# Substitutions in a minibinder for muconolactone Delta-isomerase

A glycine sits in a surface loop of muconolactone Delta-isomerase, where its lack of a side chain leaves the backbone open to a partner. This enzyme is our target, and the binder is a helical protein of 86 residues. All structures and binding outcomes here come from computation, not experiment.

Target sequence: MLYLVRMDVNLPHDMPAAQADDIKAREKAYAQQLQHEGKWQQLYRVVGEYANYSIFDVGSHDELHTLLSGLPLFPYMKIHVTPLAKHPSSIR

Starting binder: SMTISEILSANVRTRFLELAAKAKNSEKAREDLKALARELKRIKKALRAAGGEEAGQAAHLADYLVEEVEDYLEELEEEEEEEENN

Structure prediction before any mutation:
């Protein structure tokens, strides 16, 4: 099942830079692992924003929730999810 | 009115997209992107020094935007090296 996911990040204003760097490093490792597993198929930076558009391919809504909730940055995110389906005009 | 972060985001998006559109074929555009990254570093430092909730949040955004500009510049340099070797 395909999902379009928008993630917007807002770190606490008083978070120390070292803590922010640690969370970002753990986030990168977590995200790269899910990409290797084929679950996080596309990941794109939104220009000028601390945000991304992503495509997830997972087995259920519950699996998606579990994976997103496990992101190190999850407590600082606003997340919008749009379920997707195959389009009859698609050649892929 | 707009927040510091909203003003910063809108300004960088406009400048980055304009410069990125020219950067493959313009040394000046690449130098202006480097200057944008340096400006964002100065803005980040000023926002951290000002303190408070709005400025502190904007400092985190400025830090992220430095990475966005620098990552793009690195990508362009890698693409040019590959093209010159082919």
């Amino acid at each position: 099942m395909l999902y379009l996911v928008r993630m917007d990040v807002n770190l606490p204003h008083d978070m120390p830079a070292a803590q922010a760097d640690d969370i970002k490093a753990r986030e990168k490792a977590y995200a790269q692992q899910l990409q290797h597993e084929g679950k996080w198929q596309q990941l794109y930076r939104v220009v000028g924003e601390y945000a991304n558009y992503s495509i997830f391919d997972v087995g259920s809504h519950d699996e998606l929730h579990t994976l997103l909730s496990g992101l190190p940055l999850f407590p600082y995110m606003k997340i919008h999810v749009t379920p997707l389906a195959k389009h009859p005009s698609s050649i892929r | 009115s707009m927040t510091i972060s909203e003003i910063l985001s809108a300004n960088v998006r406009t400048r980055f997209l304009e410069l990125a559109a020219k950067a493959k074929n313009s040394e000046k555009a690449r130098e202006d992107l480097k200057a944008l990254a340096r400006e964002l570093k100065r803005i980040k430092k000023a926002l951290r020094a000002a303190g408070g909730e709005e400025a502190g949040q904007a400092a985190h955004l400025a830090d992220y935007l430095v990475e966005e500009v620098e990552d793009y510049l690195e990508e362009l340099e890698e693409e040019e090296e590959e093209e010159e070797n082919n």

The glycine is G48, flanked by V47, E49 and Y50, with R45 on a nearby strand. Binder helices 1 and 3 meet this patch, and helix 3 also reaches a second target loop around H13. Each mutant is made from the running best, initially the starting binder, and compared with it.

1. R13Y and E68Y replace binder R13, which forms a salt bridge from helix 1 to target E49, and E68, which leans from helix 3 against target R45 and V47 and hydrogen-bonds to the G48 backbone. In this variant, the predicted bond with the target is far weaker than in the running best. No reliable pose emerges. Lost polar contacts or the bulk of the rings could be responsible.

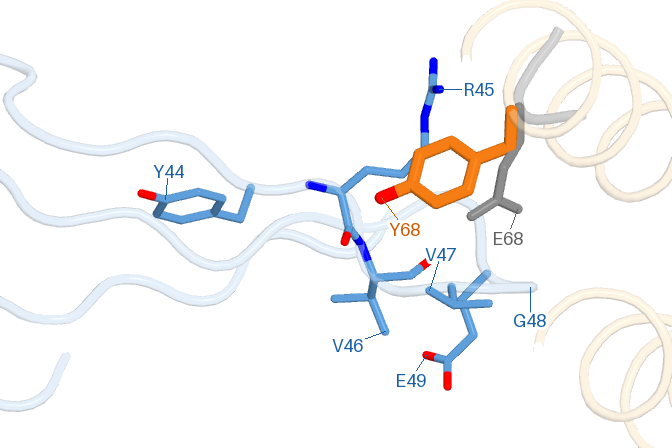
E68Y, overlaid on the earlier pose near target R45, V47 and G48, with the old side chain gray, the new one orange and target residues blue. Only one of the repeated predictions is pictured each time, with dashes for its possible hydrogen bonds; the discussion ignores those that don't recur across predictions.

2. H60L and Y64F both alter helix 3. Binder H60 touches target L11 and M15 and hydrogen-bonds to the P12 backbone, while Y64 lies against target R45, E49 and Y50 and hydrogen-bonds to R45. Predicted engagement fades sharply, and the binder cannot be placed with confidence. Neither new side chain can form hydrogen bonds, suggesting that polarity matters at one or both positions.

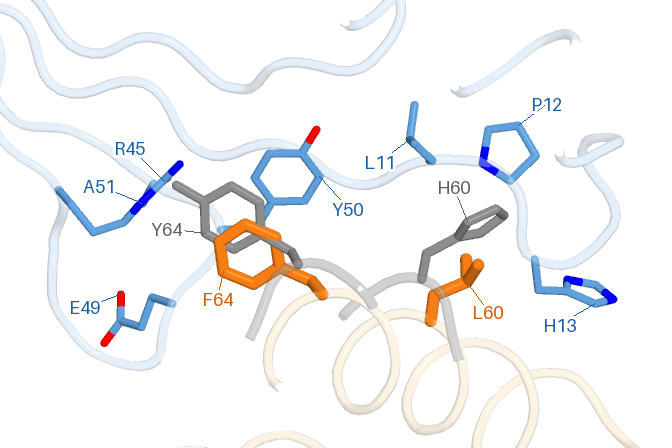
Y64F and H60L, with target L11, P12, R45, E49 and Y50.

3. S9Y and H60S change binder residues that hydrogen-bond to the target backbone, at G48 and P12 respectively. The pair is a large loss for computed binding. The model settles on no dependable pose. Tyrosine may be too large for position 9, or serine too short to reach from position 60.

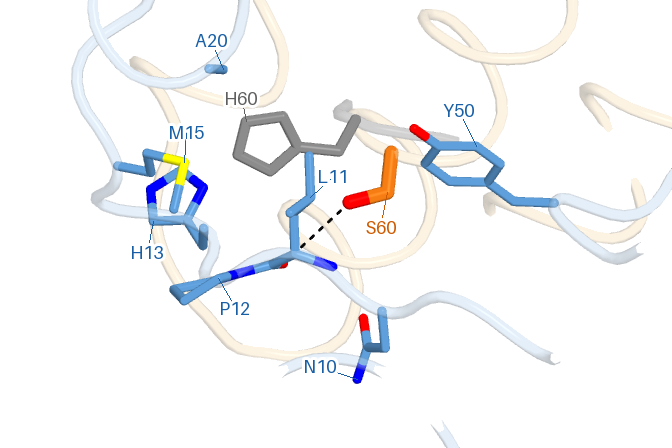
H60S, with target L11, P12, H13 and M15.

4. E53K and E68M remove acidic groups from helix 3, where E53 touches target H13 and E68 meets target R45, V47 and G48. The modelled bond is stronger than in the running best, and both substitutions are carried forward. K53 still touches H13. M68 gives up the backbone hydrogen bond but stays against R45 and V47, and binder L61 gains contact with target E49. Methionine plausibly suits the valine and the hydrocarbon stem of the arginine, although its effect cannot be separated from that of K53.

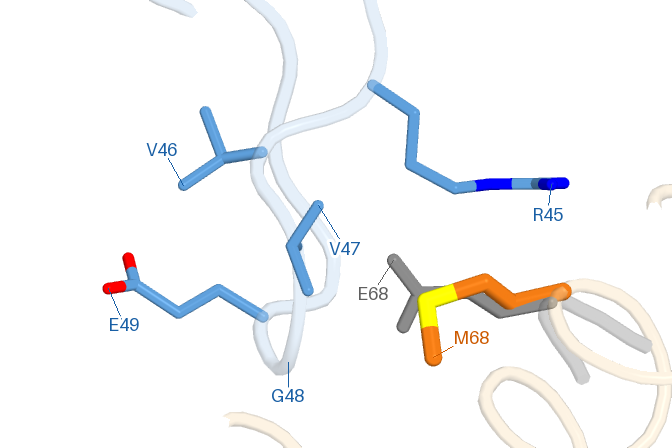
E68M, with target R45, V47 and G48.

5. K53R and L65R put arginines where the binder touches target H13 and G48, respectively. Engagement is expected to fall steeply. R53 keeps its contact and R65 hydrogen-bonds to the G48 backbone, which binder S9 no longer does. Binder M68 gains contact with G48, while L61 loses target E49. The long, charged R65 may disrupt a close fit around the glycine.

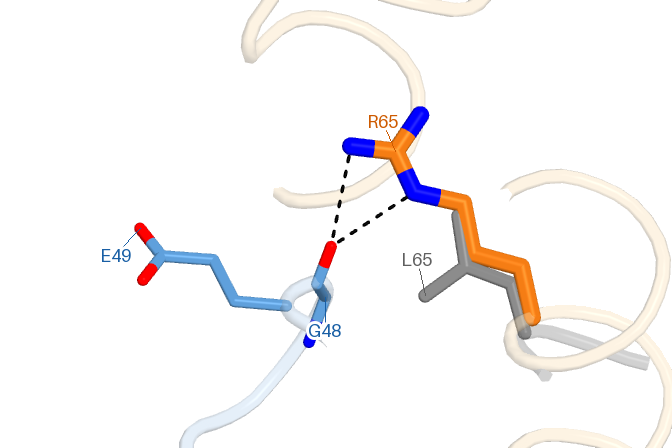
L65R, with target G48 and E49.

6. Y64D and M68Y replace the binder ring lying on target R45, E49 and Y50 and the methionine beside R45 and V47. Together they are a heavy loss for predicted binding. With no trustworthy pose, we can only infer that aspartate covers too little surface or repels E49, or that tyrosine crowds position 68.

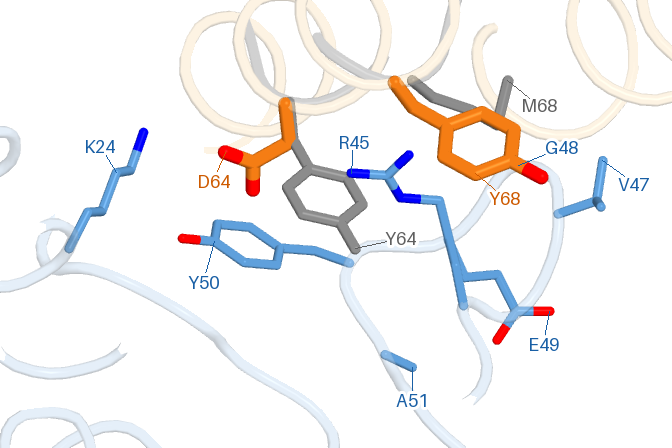
Y64D and M68Y, overlaid on the earlier pose near target R45, V47, E49 and Y50.

7. Q57L and M68L place leucines on helix 3, where Q57 touches target H13 and M68 touches target R45 and V47. The computed bond is much weaker than in the running best, and the binder's placement is uncertain. Branched leucine may fail to fit where flexible methionine does, but losing the polar glutamine could also matter.

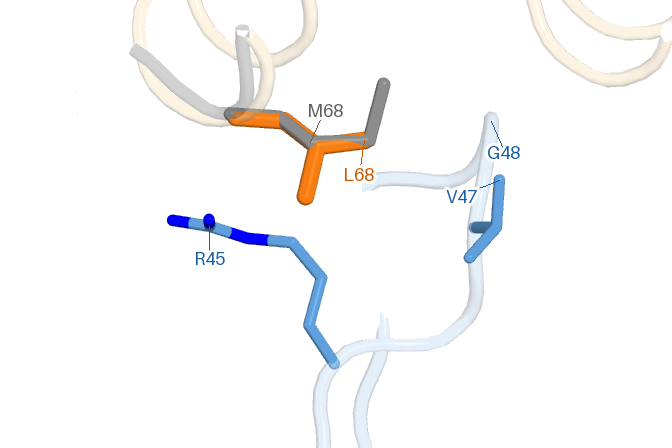
M68L, overlaid on the earlier pose near target R45, V47 and G48.

8. K53E and G56A both lie near target H13, which binder K53 rests against and G56 only grazes. Predicted engagement fades. Both new residues contact H13, and binder Q57 gains a hydrogen bond to the target L11 backbone, but binder L61 loses target E49. Lysine may be preferable at position 53, or the added methyl group may nudge the helix.

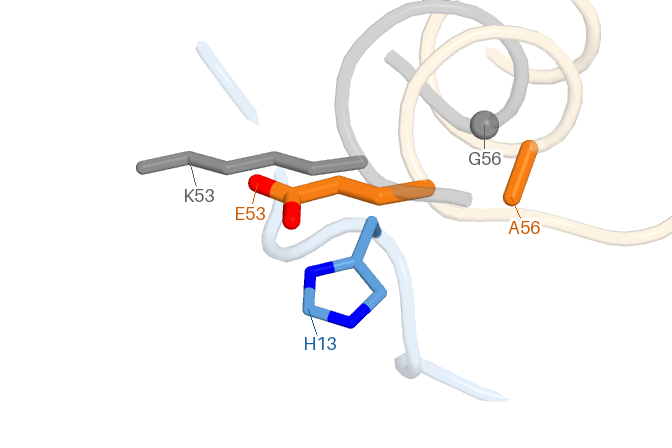
K53E and G56A, with target H13.

9. F16I and L65S shrink binder residues that rest on target V47 and G48, respectively. The pair is a large loss for modelled binding. I16 still reaches V47, whereas S65 makes no lasting contact. Uncovering the glycine is a likely cost, though the missing aromatic ring may contribute.

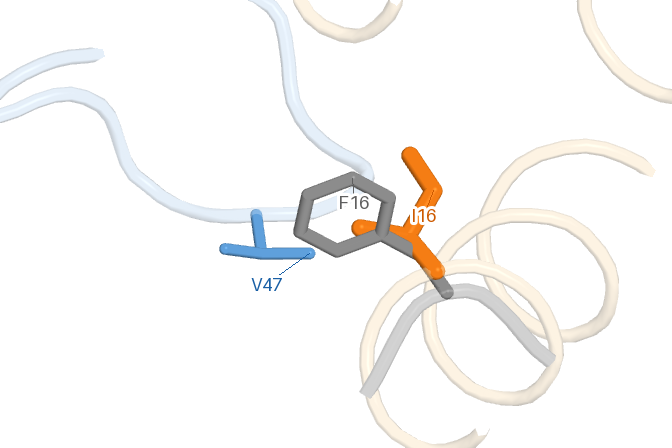
F16I, with target V47.

10. Q57H and Y64Q change the binder glutamine beside target H13 and the tyrosine on target R45, E49 and Y50. The predicted bond is far weaker than in the running best. The binder shifts, leaving H57 without a stable partner and Q64 just brushing target H36. Binder F16 leaves target V47, and the salt bridge from binder D71 to target R45 breaks. The tyrosine may therefore help position the whole binder.

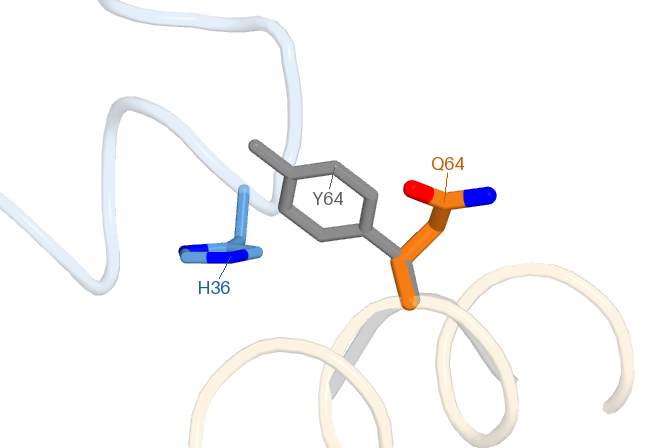
Y64Q near target H36, with the old binder overlaid on the new pose.

11. S5K lengthens a helix 1 residue with no regular target contact, and E67D shortens a helix 3 residue that skims target K24 and R45. Computed engagement intensifies, and this mutant becomes the running best. K5 hydrogen-bonds to target N10, while D67 only brushes R45. The lysine's added reach is the more obvious explanation, but neither substitution is tested alone.

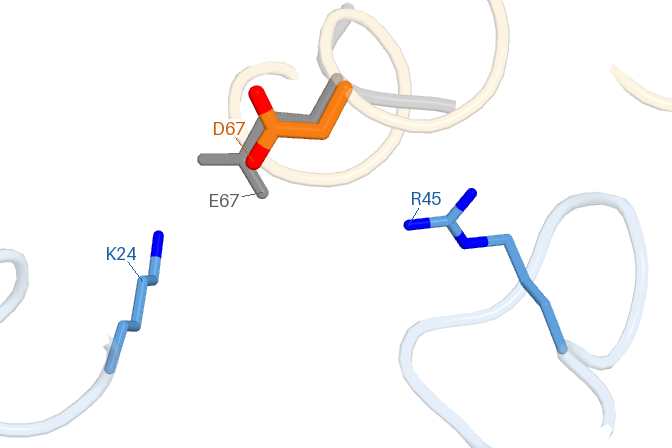
E67D, with target K24 and R45.

12. I7R and H60N replace a helix 1 isoleucine with no persistent target contact and the histidine that touches target L11 and hydrogen-bonds to P12. The pair is a gain for predicted binding, and both are kept. N60 hydrogen-bonds to the backbone of both L11 and P12, while R7 finds no partner. Binder Q57 leaves target H13, and binder D63 no longer sits near the like-charged target D21. An amide suited to exposed backbone and reduced repulsion may both help, though an indirect effect of R7 remains possible.

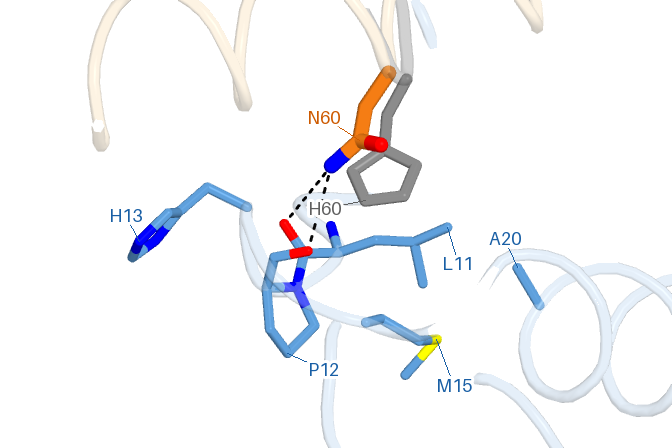
H60N, with target L11, P12 and H13.

13. G52S alters a binder loop residue that grazes target H13, and L65S replaces the leucine over target G48. The modelled bond is much weaker than in the running best. S52 stays marginal, S65 loses contact, and binder N60 loses its hydrogen bond to target P12. L65S has now fared badly with different companions, strengthening the inference that the leucine matters.

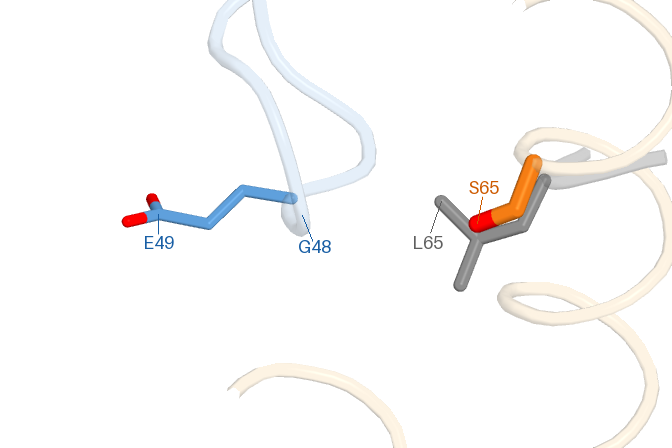
L65S, with target G48 and E49.

14. L17F and L61M exchange binder leucines that lie against target V47 and E49, respectively. Engagement is predicted to fade. F17 holds no consistent contact, and M61 merely skims target G48 and Y50. Both replacements are hydrophobic, so shape probably accounts for the difference.

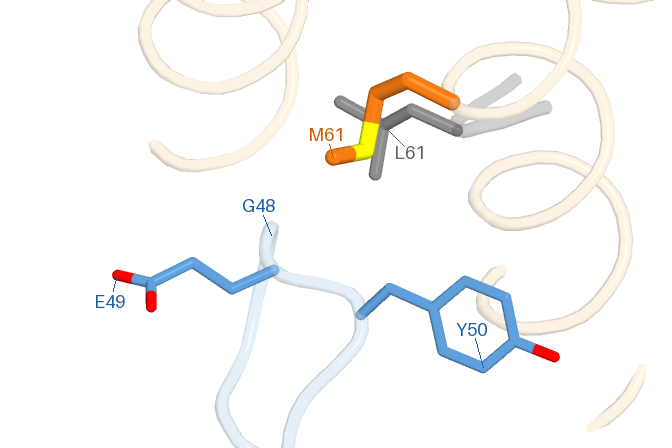
L61M, with target G48, E49 and Y50.

15. R48L changes a binder helix 2 arginine that brushes target H13, and Y64N replaces the tyrosine on target R45, E49 and Y50. The pair is a major loss for computed binding. Binder L48 has no stable contact, and N64 retains only Y50. Asparagine seems too small to span the surface that tyrosine covers.

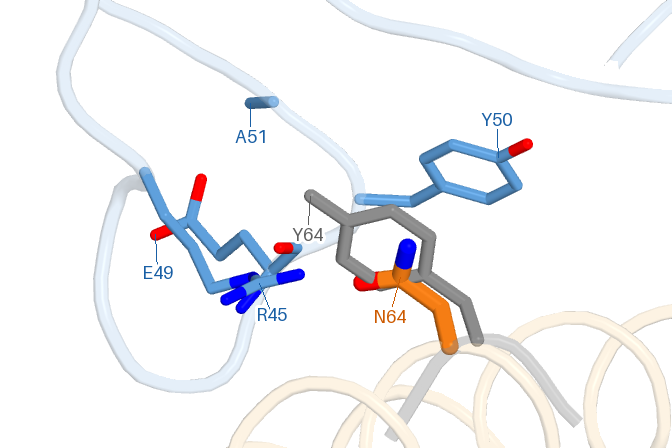
Y64N, with target R45, E49 and Y50.

16. S9N and L17I alter helix 1, where S9 hydrogen-bonds to the target G48 backbone and L17 touches target V47. The predicted bond is far weaker than in the running best. I17 still meets V47, but N9 rests on G48 without the hydrogen bond. The small serine hydroxyl may have a geometry that the amide cannot match, although isoleucine's branching could also cost something.

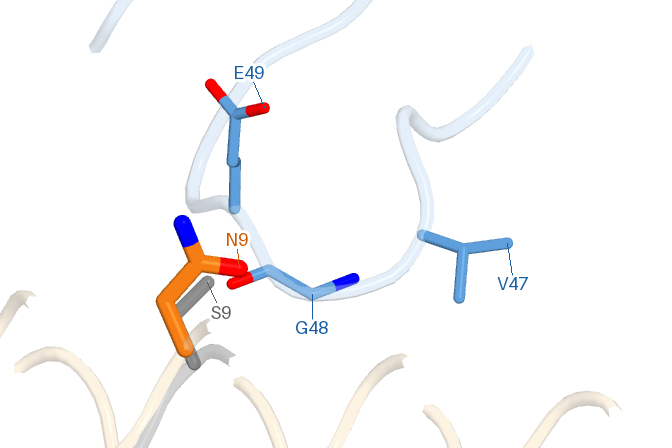
S9N, with target V47, G48 and E49.

The best design overall is mutant 12, which carries S5K, I7R, E53K, H60N, E67D and E68M. Its predicted binding is far better than that of the starting binder, and its interface is modelled with confidence.

Final binder: SMTIKERLSANVRTRFLELAAKAKNSEKAREDLKALARELKRIKKALRAAGGKEAGQAANLADYLVDMVEDYLEELEEEEEEEENN

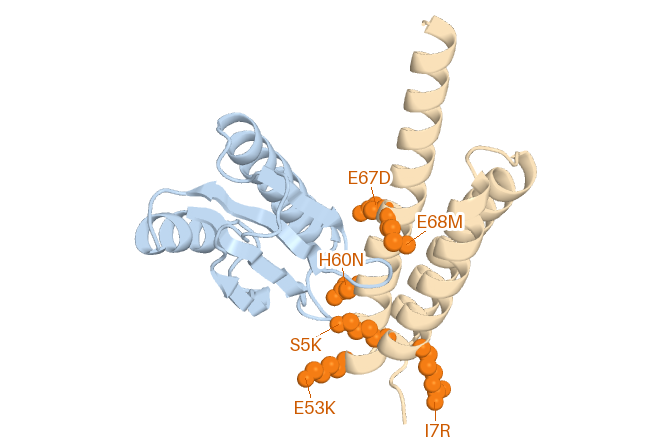
The final complex, with the target pale blue, the binder pale orange and side chains that differ from the start as orange spheres.

The predictions favor a close, largely hydrophobic fit around target V47 and G48. Binder R13, F16, L17 and M68 surround the valine, L65 covers the glycine, and the small S9 hydrogen-bonds to its backbone. Alongside, binder L61 meets target E49, Y64 offers both a ring and a hydroxyl to target R45, and D71 pairs with that arginine's charge. At the target loop from N10 to H13, the favored binder residues are polar: lysines at positions 5 and 53 and asparagine at 60.

Because substitutions come in pairs, cautions about single positions remain inferences. On the binder, the predictions disfavor replacing Y64, enlarging S9, putting serine or arginine at 65, using tyrosine or leucine at 68, and using leucine or serine at 60. They also argue against treating hydrophobic residues as interchangeable, since this surface appears to select for shape as well as chemistry.